# Substitutions in a minibinder designed against ClpS

The target was the bacterial ATP-dependent Clp protease adapter protein ClpS.

Target sequence: MSAMNEQDPRHQEGVAVKERPETRKPPMYQVIMHNDDYTPMEFVVGVLQVVFNKSVPVAHEIMLSVHKGGRGMCGVFPHEVAVAKMNKVHKMARANQFPLRCSVEAT

Starting binder sequence: SEEQKEEAKELIELFKELAEFMLEQIEAAAEKGEGPLKKGLRQLKFFKRIFILFTKELIKKGASPESIKELKELFPKIKKRFKKLIKEIKEKEQ

In silico complex, binder last:
């Protein structure tokens, strides 16, 4: 009974490190938009619609949050996507000579 | 439906809140002497666009005729407030 089994192999976890748990979804990050005194409100709404796919009322609500509260949450994405969206916002803003800034923060 | 009535109410309140905030920003710019006429003209134009967008949003969401009428009645009243403030700013800059 002893040796009949095919236990071998090195399906060993040591080599494959297969025991490390893997999440099926990536860690998520929020993109935060920050207020400034120079970027027009219309531009902020446009960015929220174009970059973050916000509806008309939601884009206006976020814009108001940015201006009244100093910051607004634009969306939650995997890290690479959040960084890409932040960079797109910065590129659009600087092309129009606005100082608008976003940051990427862990959720 | 009741969801449609609540959504319409929220949109109208957001419209009012946006308008009040824009008027406050023009007044602050005037107090600081930081380009209030330019800001006022830009924000009046933005206010007119918000009216069009929010009217379209109410229609898209199936809002009642009463809700759409409420927004349409608010628009000229608030527009007059923008125009009065801008006129006052123009007179002070001359």
């Amino acid at each position: 009974m002893s040796a009949m089994n095919e236990q071998d192999p090195r399906h060993q976890e040591g080599v494959a490190v297969k025991e490390r748990p893997e999440t099926r979804k990536p860690p998520m990050y929020q993109v935060i938009m920050h207020n400034d005194d120079y970027t027009p409100m219309e531009f902020v709404v446009g960015v929220l619609q174009v970059v973050f796919n916000k509806s008309v009322p939601v884009a206006h609500e976020i814009m108001l949050s940015v201006h009244k509260g100093g910051r607004g949450m634009c969306g939650v994405f995997p890290h690479e996507v959040a960084v890409a969206k932040m960079n797109k916002v910065h590129k659009m803003a600087r092309a129009n000579q606005f100082p608008l800034r976003c940051s990427v923060e862990a959720t | 439906s009741e969801e449609q009535k609540e959504e319409a109410k929220e949109l109208i309140e957001l419209f009012k809140e946006l308008a009040e905030f824009m008027l406050e920003q023009i007044e602050a710019a005037a107090e600081k002497g930081e380009g209030p006429l330019k800001k006022g003209l830009r924000q009046l134009k933005f206010f007119k666009r918000i009216f069009i967008l929010f009217t379209k949003e109410l229609i898209k969401k199936g809002a009642s005729p009463e809700s759409i009428k409420e927004l349409k009645e608010l628009f000229p009243k608030i527009k007059k407030r923008f125009k009065k403030l801008i006129k006052e700013i123009k007179e002070k800059e001359q």

All structures and binding outcomes described here were produced by computation, and none was measured in an experiment.

## 1. L18Q

Binder L18, in helix 1, packed against target H60 and L64 in the starting design, the first incumbent. With L18Q, predicted binding went down sharply. The variant could not be placed reliably on the target and was discarded. A polar amide was probably a poor replacement for a hydrocarbon side chain lying against a leucine and a histidine ring.

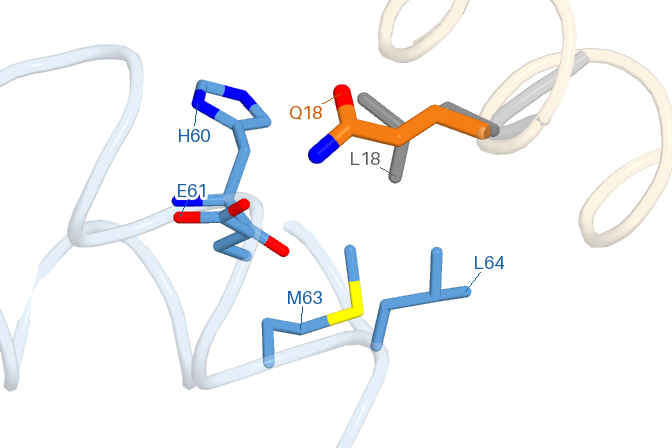
L18Q laid onto the earlier design's pose, with the old side chain in gray, the new one in orange and target H60, E61, M63 and L64 in blue. Dashes in these pictures mark polar contacts in a single prediction; a bond that most other predictions lack is treated as absent in the text.

## 2. L14K

L14K placed a charge in binder helix 1, where the leucine had rested on target P57 and E61. Binding was predicted to be greatly weakened relative to the incumbent, which was retained. The binder adopted a different pose, with K14 packing against and hydrogen bonding to target Q49 and N53. The move suggested that lysine was poorly accommodated at the original site, and that the new polar contacts did not compensate.

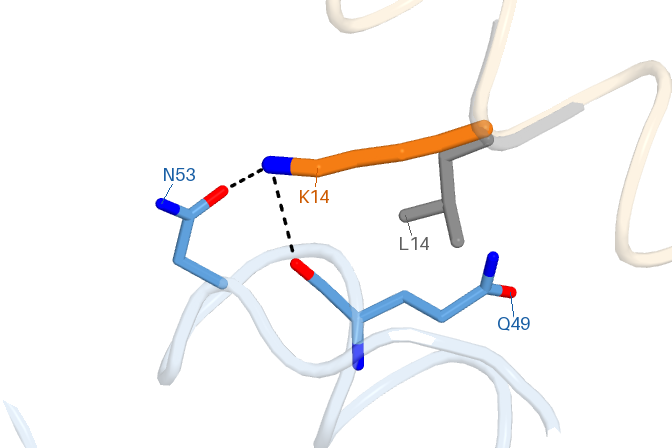
L14K with target Q49 and N53, the old binder laid onto the new pose.

## 3. E17R+E57A

Binder E17, in helix 1, lay against target L64 and formed a salt bridge with target K68, while binder E57, in helix 2, contacted target P57. E17R+E57A was predicted to impair binding severely and was dropped. No dependable bound arrangement emerged. Arginine would have turned an attraction to target K68 into a repulsion, but its effect could not be separated from that of shortening binder residue 57.

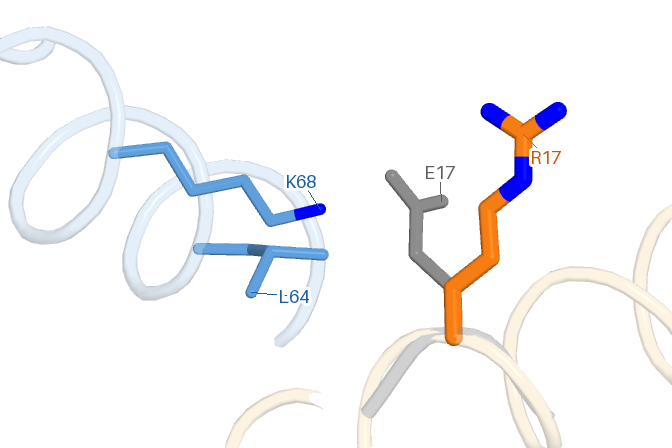
E17R laid onto the earlier design's pose, beside target L64 and K68.

## 4. E17P

E17P altered only the helix 1 glutamate that contacted target L64 and K68. For the binder carrying it, the modelled association was strongly disfavored relative to the incumbent, which stayed in place. The pose was unresolved. Proline lacks both a negative charge and a backbone amide hydrogen, so it may have distorted the helix in addition to removing the salt bridge.

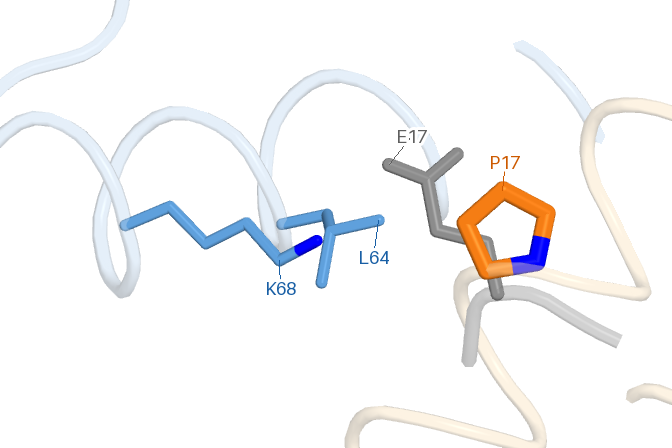
E17P laid onto the earlier design's pose, with target L64 and K68 drawn.

## 5. L11F+F21Y

Both substitutions lay in binder helix 1, where L11 touched target P57 and F21 sat among target M41, L64, H67 and K68. The computed consequence of L11F+F21Y was much weaker binding, and neither was kept. No reliable pose was available for inspection. The tyrosine hydroxyl may have been costly to bury, or the ring at position 11 too bulky, but this variant did not distinguish the two.

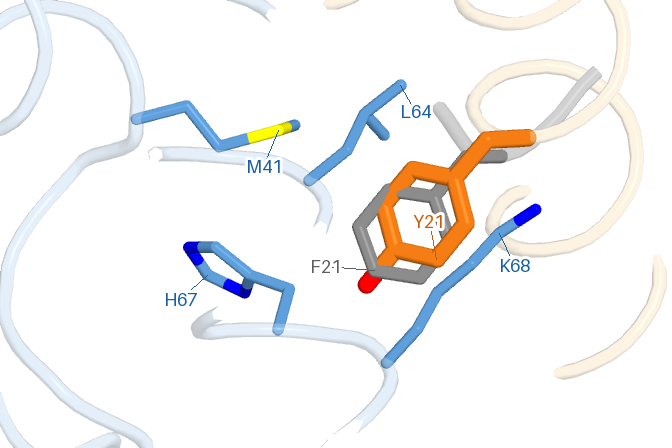
F21Y among target M41, L64, H67 and K68.

## 6. K9E+R49K

Binder K9, in helix 1, had no persistent contact with the target, and R49, in helix 2, only grazed target E42. With K9E+R49K, predicted binding stayed about where it was, and the incumbent was not replaced. E9 likewise made no lasting contact, whereas K49 formed a salt bridge with target E42. The ion pair may have gained little because charged groups give up favorable interactions with water when they meet.

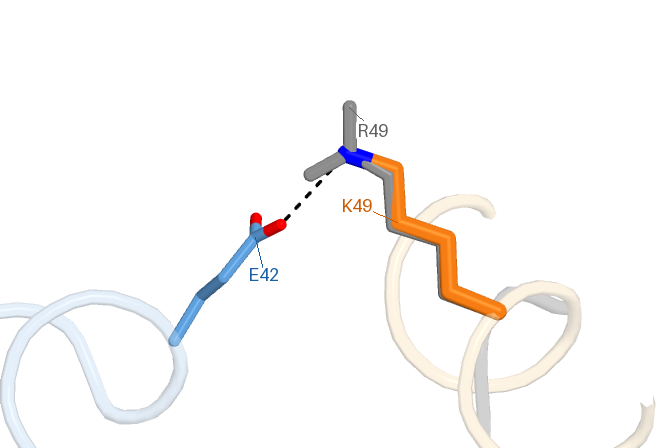
R49K next to target E42.

## 7. L11F+R49N

L11F+R49N changed the helix 1 leucine that lay on target P57 and the helix 2 arginine that brushed target E42. The prediction was for substantially weakened binding relative to the incumbent, and the pair was set aside. F11 still packed against target P57, while N49 held no stable contact. L11F had now appeared in two poor variants, which cast suspicion on its bulk, although the loss of a positive charge near target E42 could also have contributed.

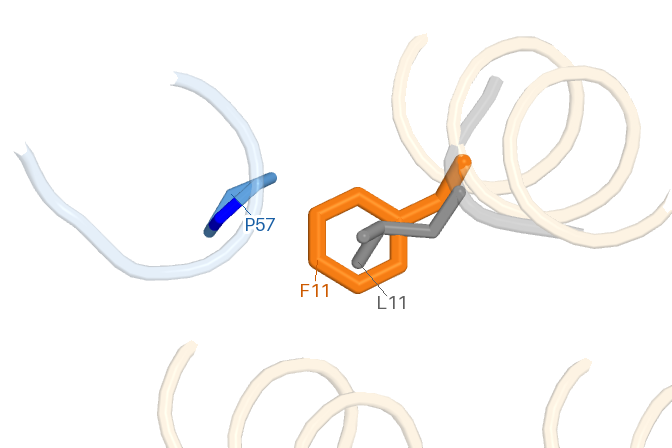
L11F next to target P57.

## 8. F21H+F46H

Binder F21, in helix 1, contacted target M41, L64, H67 and K68, and binder F46, in helix 2, contacted target M41, E42 and M63. F21H+F46H was expected to impair binding greatly and was not adopted. The variant had no well-defined position on the target. Histidine is smaller and more polar than phenylalanine, so the pair probably eroded the nonpolar cover around target M41, with the share of each substitution unknown.

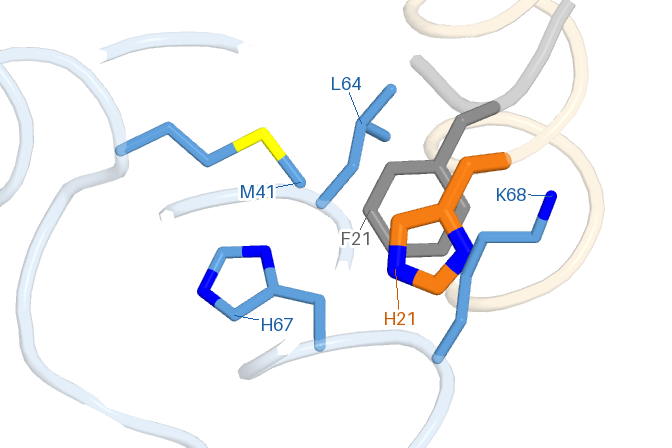
F21H with target M41, L64, H67 and K68.

## 9. E57L

E57L made a nonpolar residue of the helix 2 glutamate that leaned on target P57. Association of this binder with the target was heavily disfavored in the prediction, so the glutamate was retained. No trustworthy pose was obtained. The original contact did not explain the loss, since leucine could in principle also pack against proline.

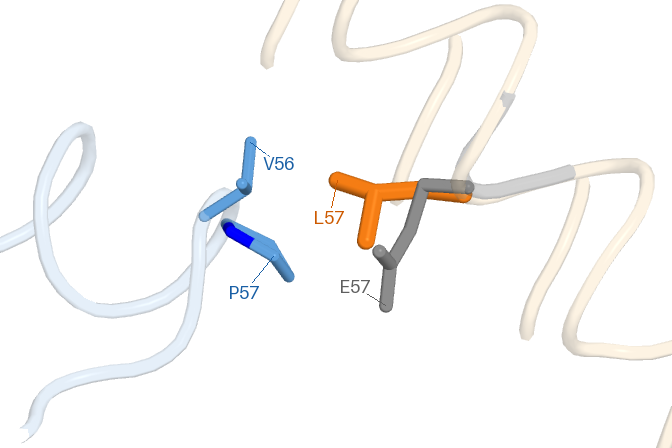
E57L laid onto the earlier design's pose, near target V56 and P57.

## 10. E17Q+R49I

E17Q+R49I neutralized two binder residues: E17 in helix 1, which touched target L64 and paired with target K68, and R49 in helix 2, which lightly touched target E42. The predicted consequence was a large loss of binding, leaving the starting design as the incumbent. The bound geometry was uncertain. All three variants lacking E17 had fared poorly, consistent with a role for its salt bridge, although each also carried a second substitution or introduced a proline.

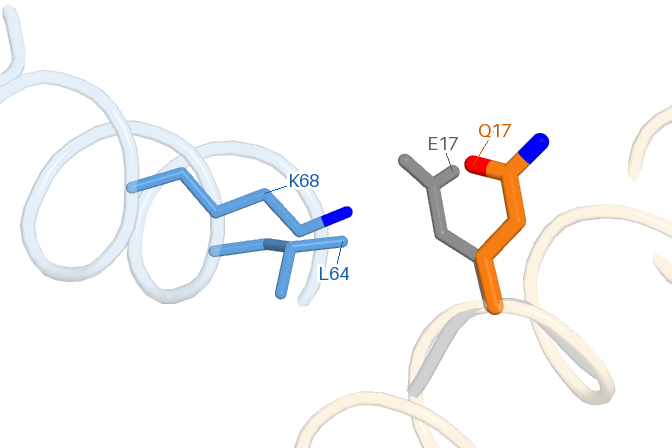
E17Q laid onto the earlier design's pose, beside target L64 and K68.

## 11. I50S

Binder I50, in helix 2, packed against target H60. With I50S, predicted binding went up, and the variant became the incumbent. S50 formed a hydrogen bond to target H60, and binder F46 gained a contact with target V45. The small hydroxyl side chain probably suited the histidine's ring nitrogens better than isoleucine had, and the reduced bulk may have let helix 2 settle against the target.

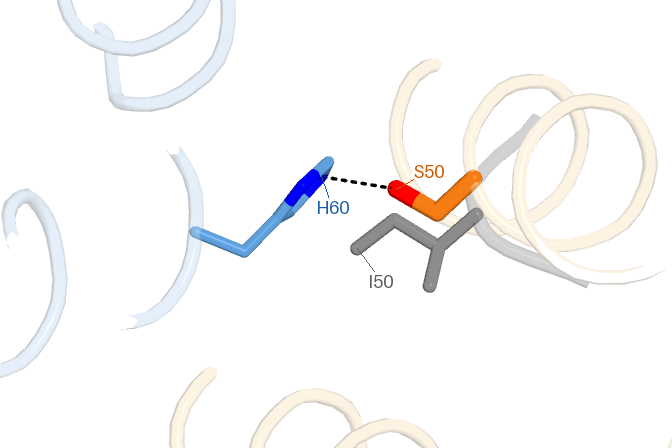
I50S next to target H60.

## 12. L18W

On the I50S background, L18W enlarged the helix 1 residue that contacted target H60 and L64. Binding was computed to be far weaker than that of the incumbent, and the substitution was rejected. W18 kept both contacts and also reached target M63, while binder M22 and F54 gained contacts with target M41 and P57, respectively. These additions did not account for the loss. One possibility was that the large indole could be accommodated only with strain.

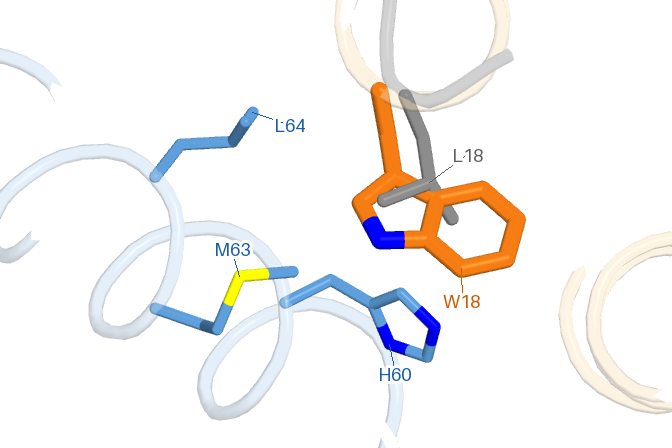
L18W with target H60, M63 and L64.

## 13. Q25S

Binder Q25, in helix 1, rested against target M41 in the incumbent. Q25S was predicted to make little or no difference to binding, so the incumbent stood. The shorter serine made only marginal contact with target M41, which suggested that packing by the polar glutamine had contributed little.

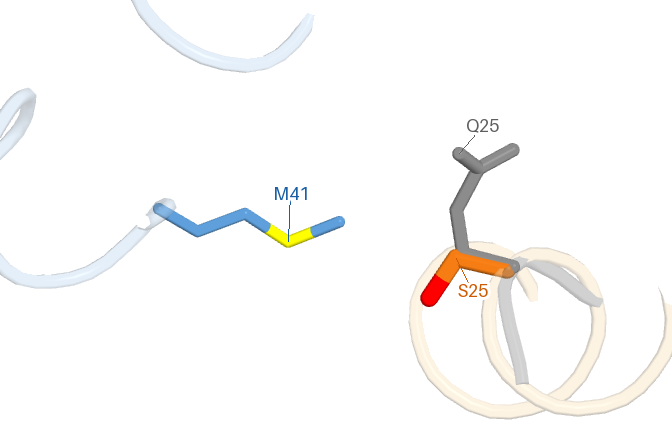
Q25S next to target M41.

## 14. K16E+L18V

In binder helix 1, K16 had no sustained target contact, and L18 lay against target H60 and L64. For the binder carrying K16E+L18V, the modelled association was favored over that of the incumbent, and both substitutions were carried forward with I50S. V18 preserved both contacts, E16 remained without a steady partner, and binder F54 gained packing against target P57. A smaller residue that was still nonpolar may have fitted more easily, in keeping with the poor results for glutamine and tryptophan. An indirect effect of the charge reversal at position 16 could not be excluded.

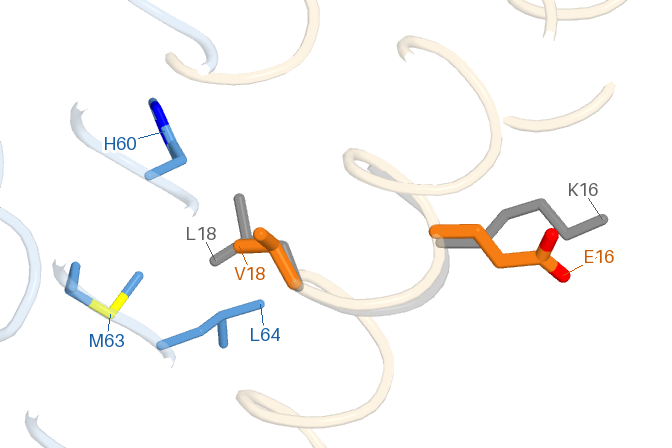
K16E+L18V with target H60, M63 and L64.

## 15. L11A+V18A

L11A+V18A shortened two helix 1 side chains, L11 against target P57 and V18 against target H60 and L64. The predicted consequence was roughly preserved binding, and the incumbent was kept. A11 still reached target P57, whereas A18 retained target L64 but no longer packed against H60. Both binder positions appeared to tolerate small nonpolar residues, in contrast to the aromatic residues present in earlier, poorer variants.

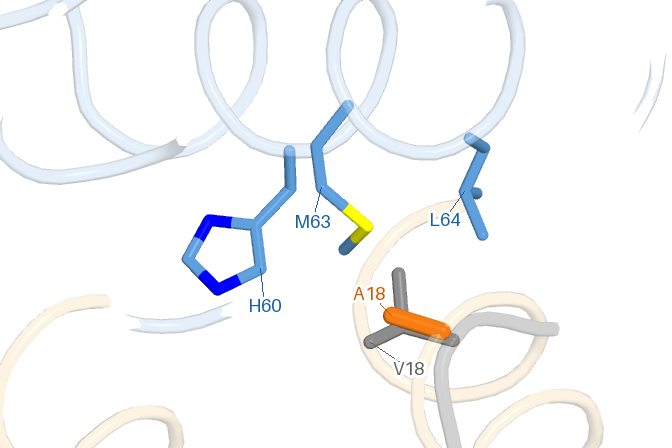
V18A with target H60, M63 and L64.

## 16. Q25S+Q43L

Two binder glutamines bordered target M41: Q25, in helix 1, packed against it, and Q43, in helix 2, scarcely reached it. With Q25S+Q43L, predicted binding rose, and this variant became the incumbent. L43 packed against target M41, while S25 only skimmed it. Because Q25S alone had been neutral, albeit on an earlier background, Q43L was the likelier source of the gain. Leucine plausibly gave the methionine a nonpolar partner that glutamine had not provided.

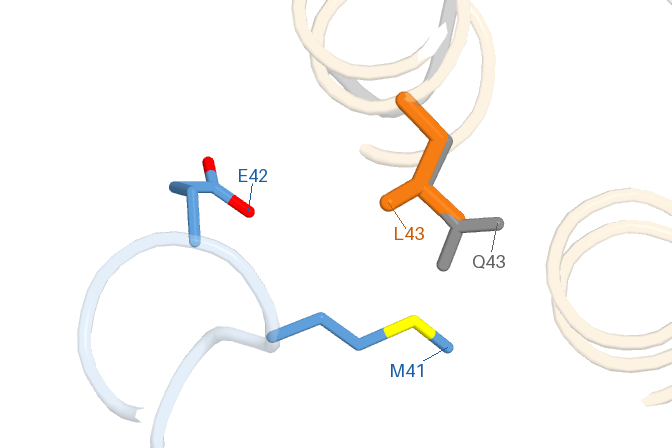
Q43L with target M41 and E42.

## 17. L43M+L53V

In binder helix 2, L43 contacted target M41 and L53 contacted target V56. For L43M+L53V, the computed binding was greatly weakened relative to the incumbent, and both leucines were retained. M43 and V53 kept their respective partners, but binder F54 lost its contact with target V56. The shorter, branched valine may have disturbed packing around its neighbor, or the more flexible methionine may have fitted less well. Neither substitution was examined alone.

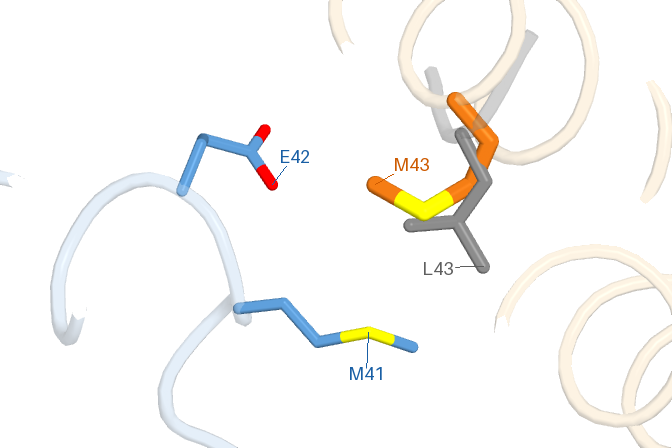
L43M with target M41 and E42.

## Final design and interface requirements

The best design was variant 16, which carried K16E+L18V+Q25S+Q43L+I50S. It was predicted to bind far better than the starting design, and its interface was modelled with confidence.

Final binder sequence: SEEQKEEAKELIELFEEVAEFMLESIEAAAEKGEGPLKKGLRLLKFFKRSFILFTKELIKKGASPESIKELKELFPKIKKRFKKLIKEIKEKEQ

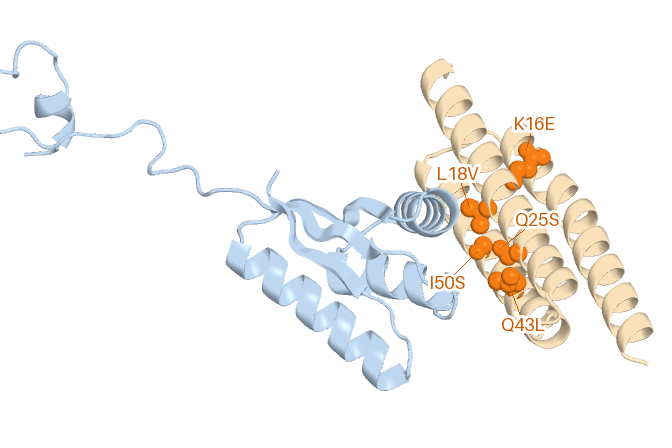
The whole final complex, with the target in pale blue, the binder in pale orange and the side chains that differ from the start as orange spheres.

The predictions favored a largely nonpolar face built from two binder helices. In helix 1, L11 and L14 covered target P57, with L14 also reaching target E61. Binder V18 lay against target H60 and L64, and F21 contacted target M41, L64, H67 and K68. In helix 2, L43 and F46 met target M41, F46 also reached target E42 and V45, and R42 rested against target E42. Binder L53 and F54 covered target V56, with F54 extending to target P57 and H60. The favored designs had a compact aliphatic residue at position 18, leucine at 14, 43 and 53, and phenylalanine at 21 and 46, although the evidence for the last four positions came only from paired substitutions.

Two polar interactions complemented this face. The predictions favored serine at binder position 50, hydrogen bonded to target H60, and glutamate at position 17, paired with target K68. They also favored keeping binder E57 beside target P57, for reasons the contacts did not reveal.

The predictions argued against lysine at binder position 14, proline at 17, glutamine or tryptophan at 18 and leucine at 57. Less directly, they argued against an aromatic ring at 11 and more polar rings at 21 and 46. Added contacts did not by themselves improve predicted binding, which appeared to depend more on matching the size and polarity of each side chain to the target surface it faced.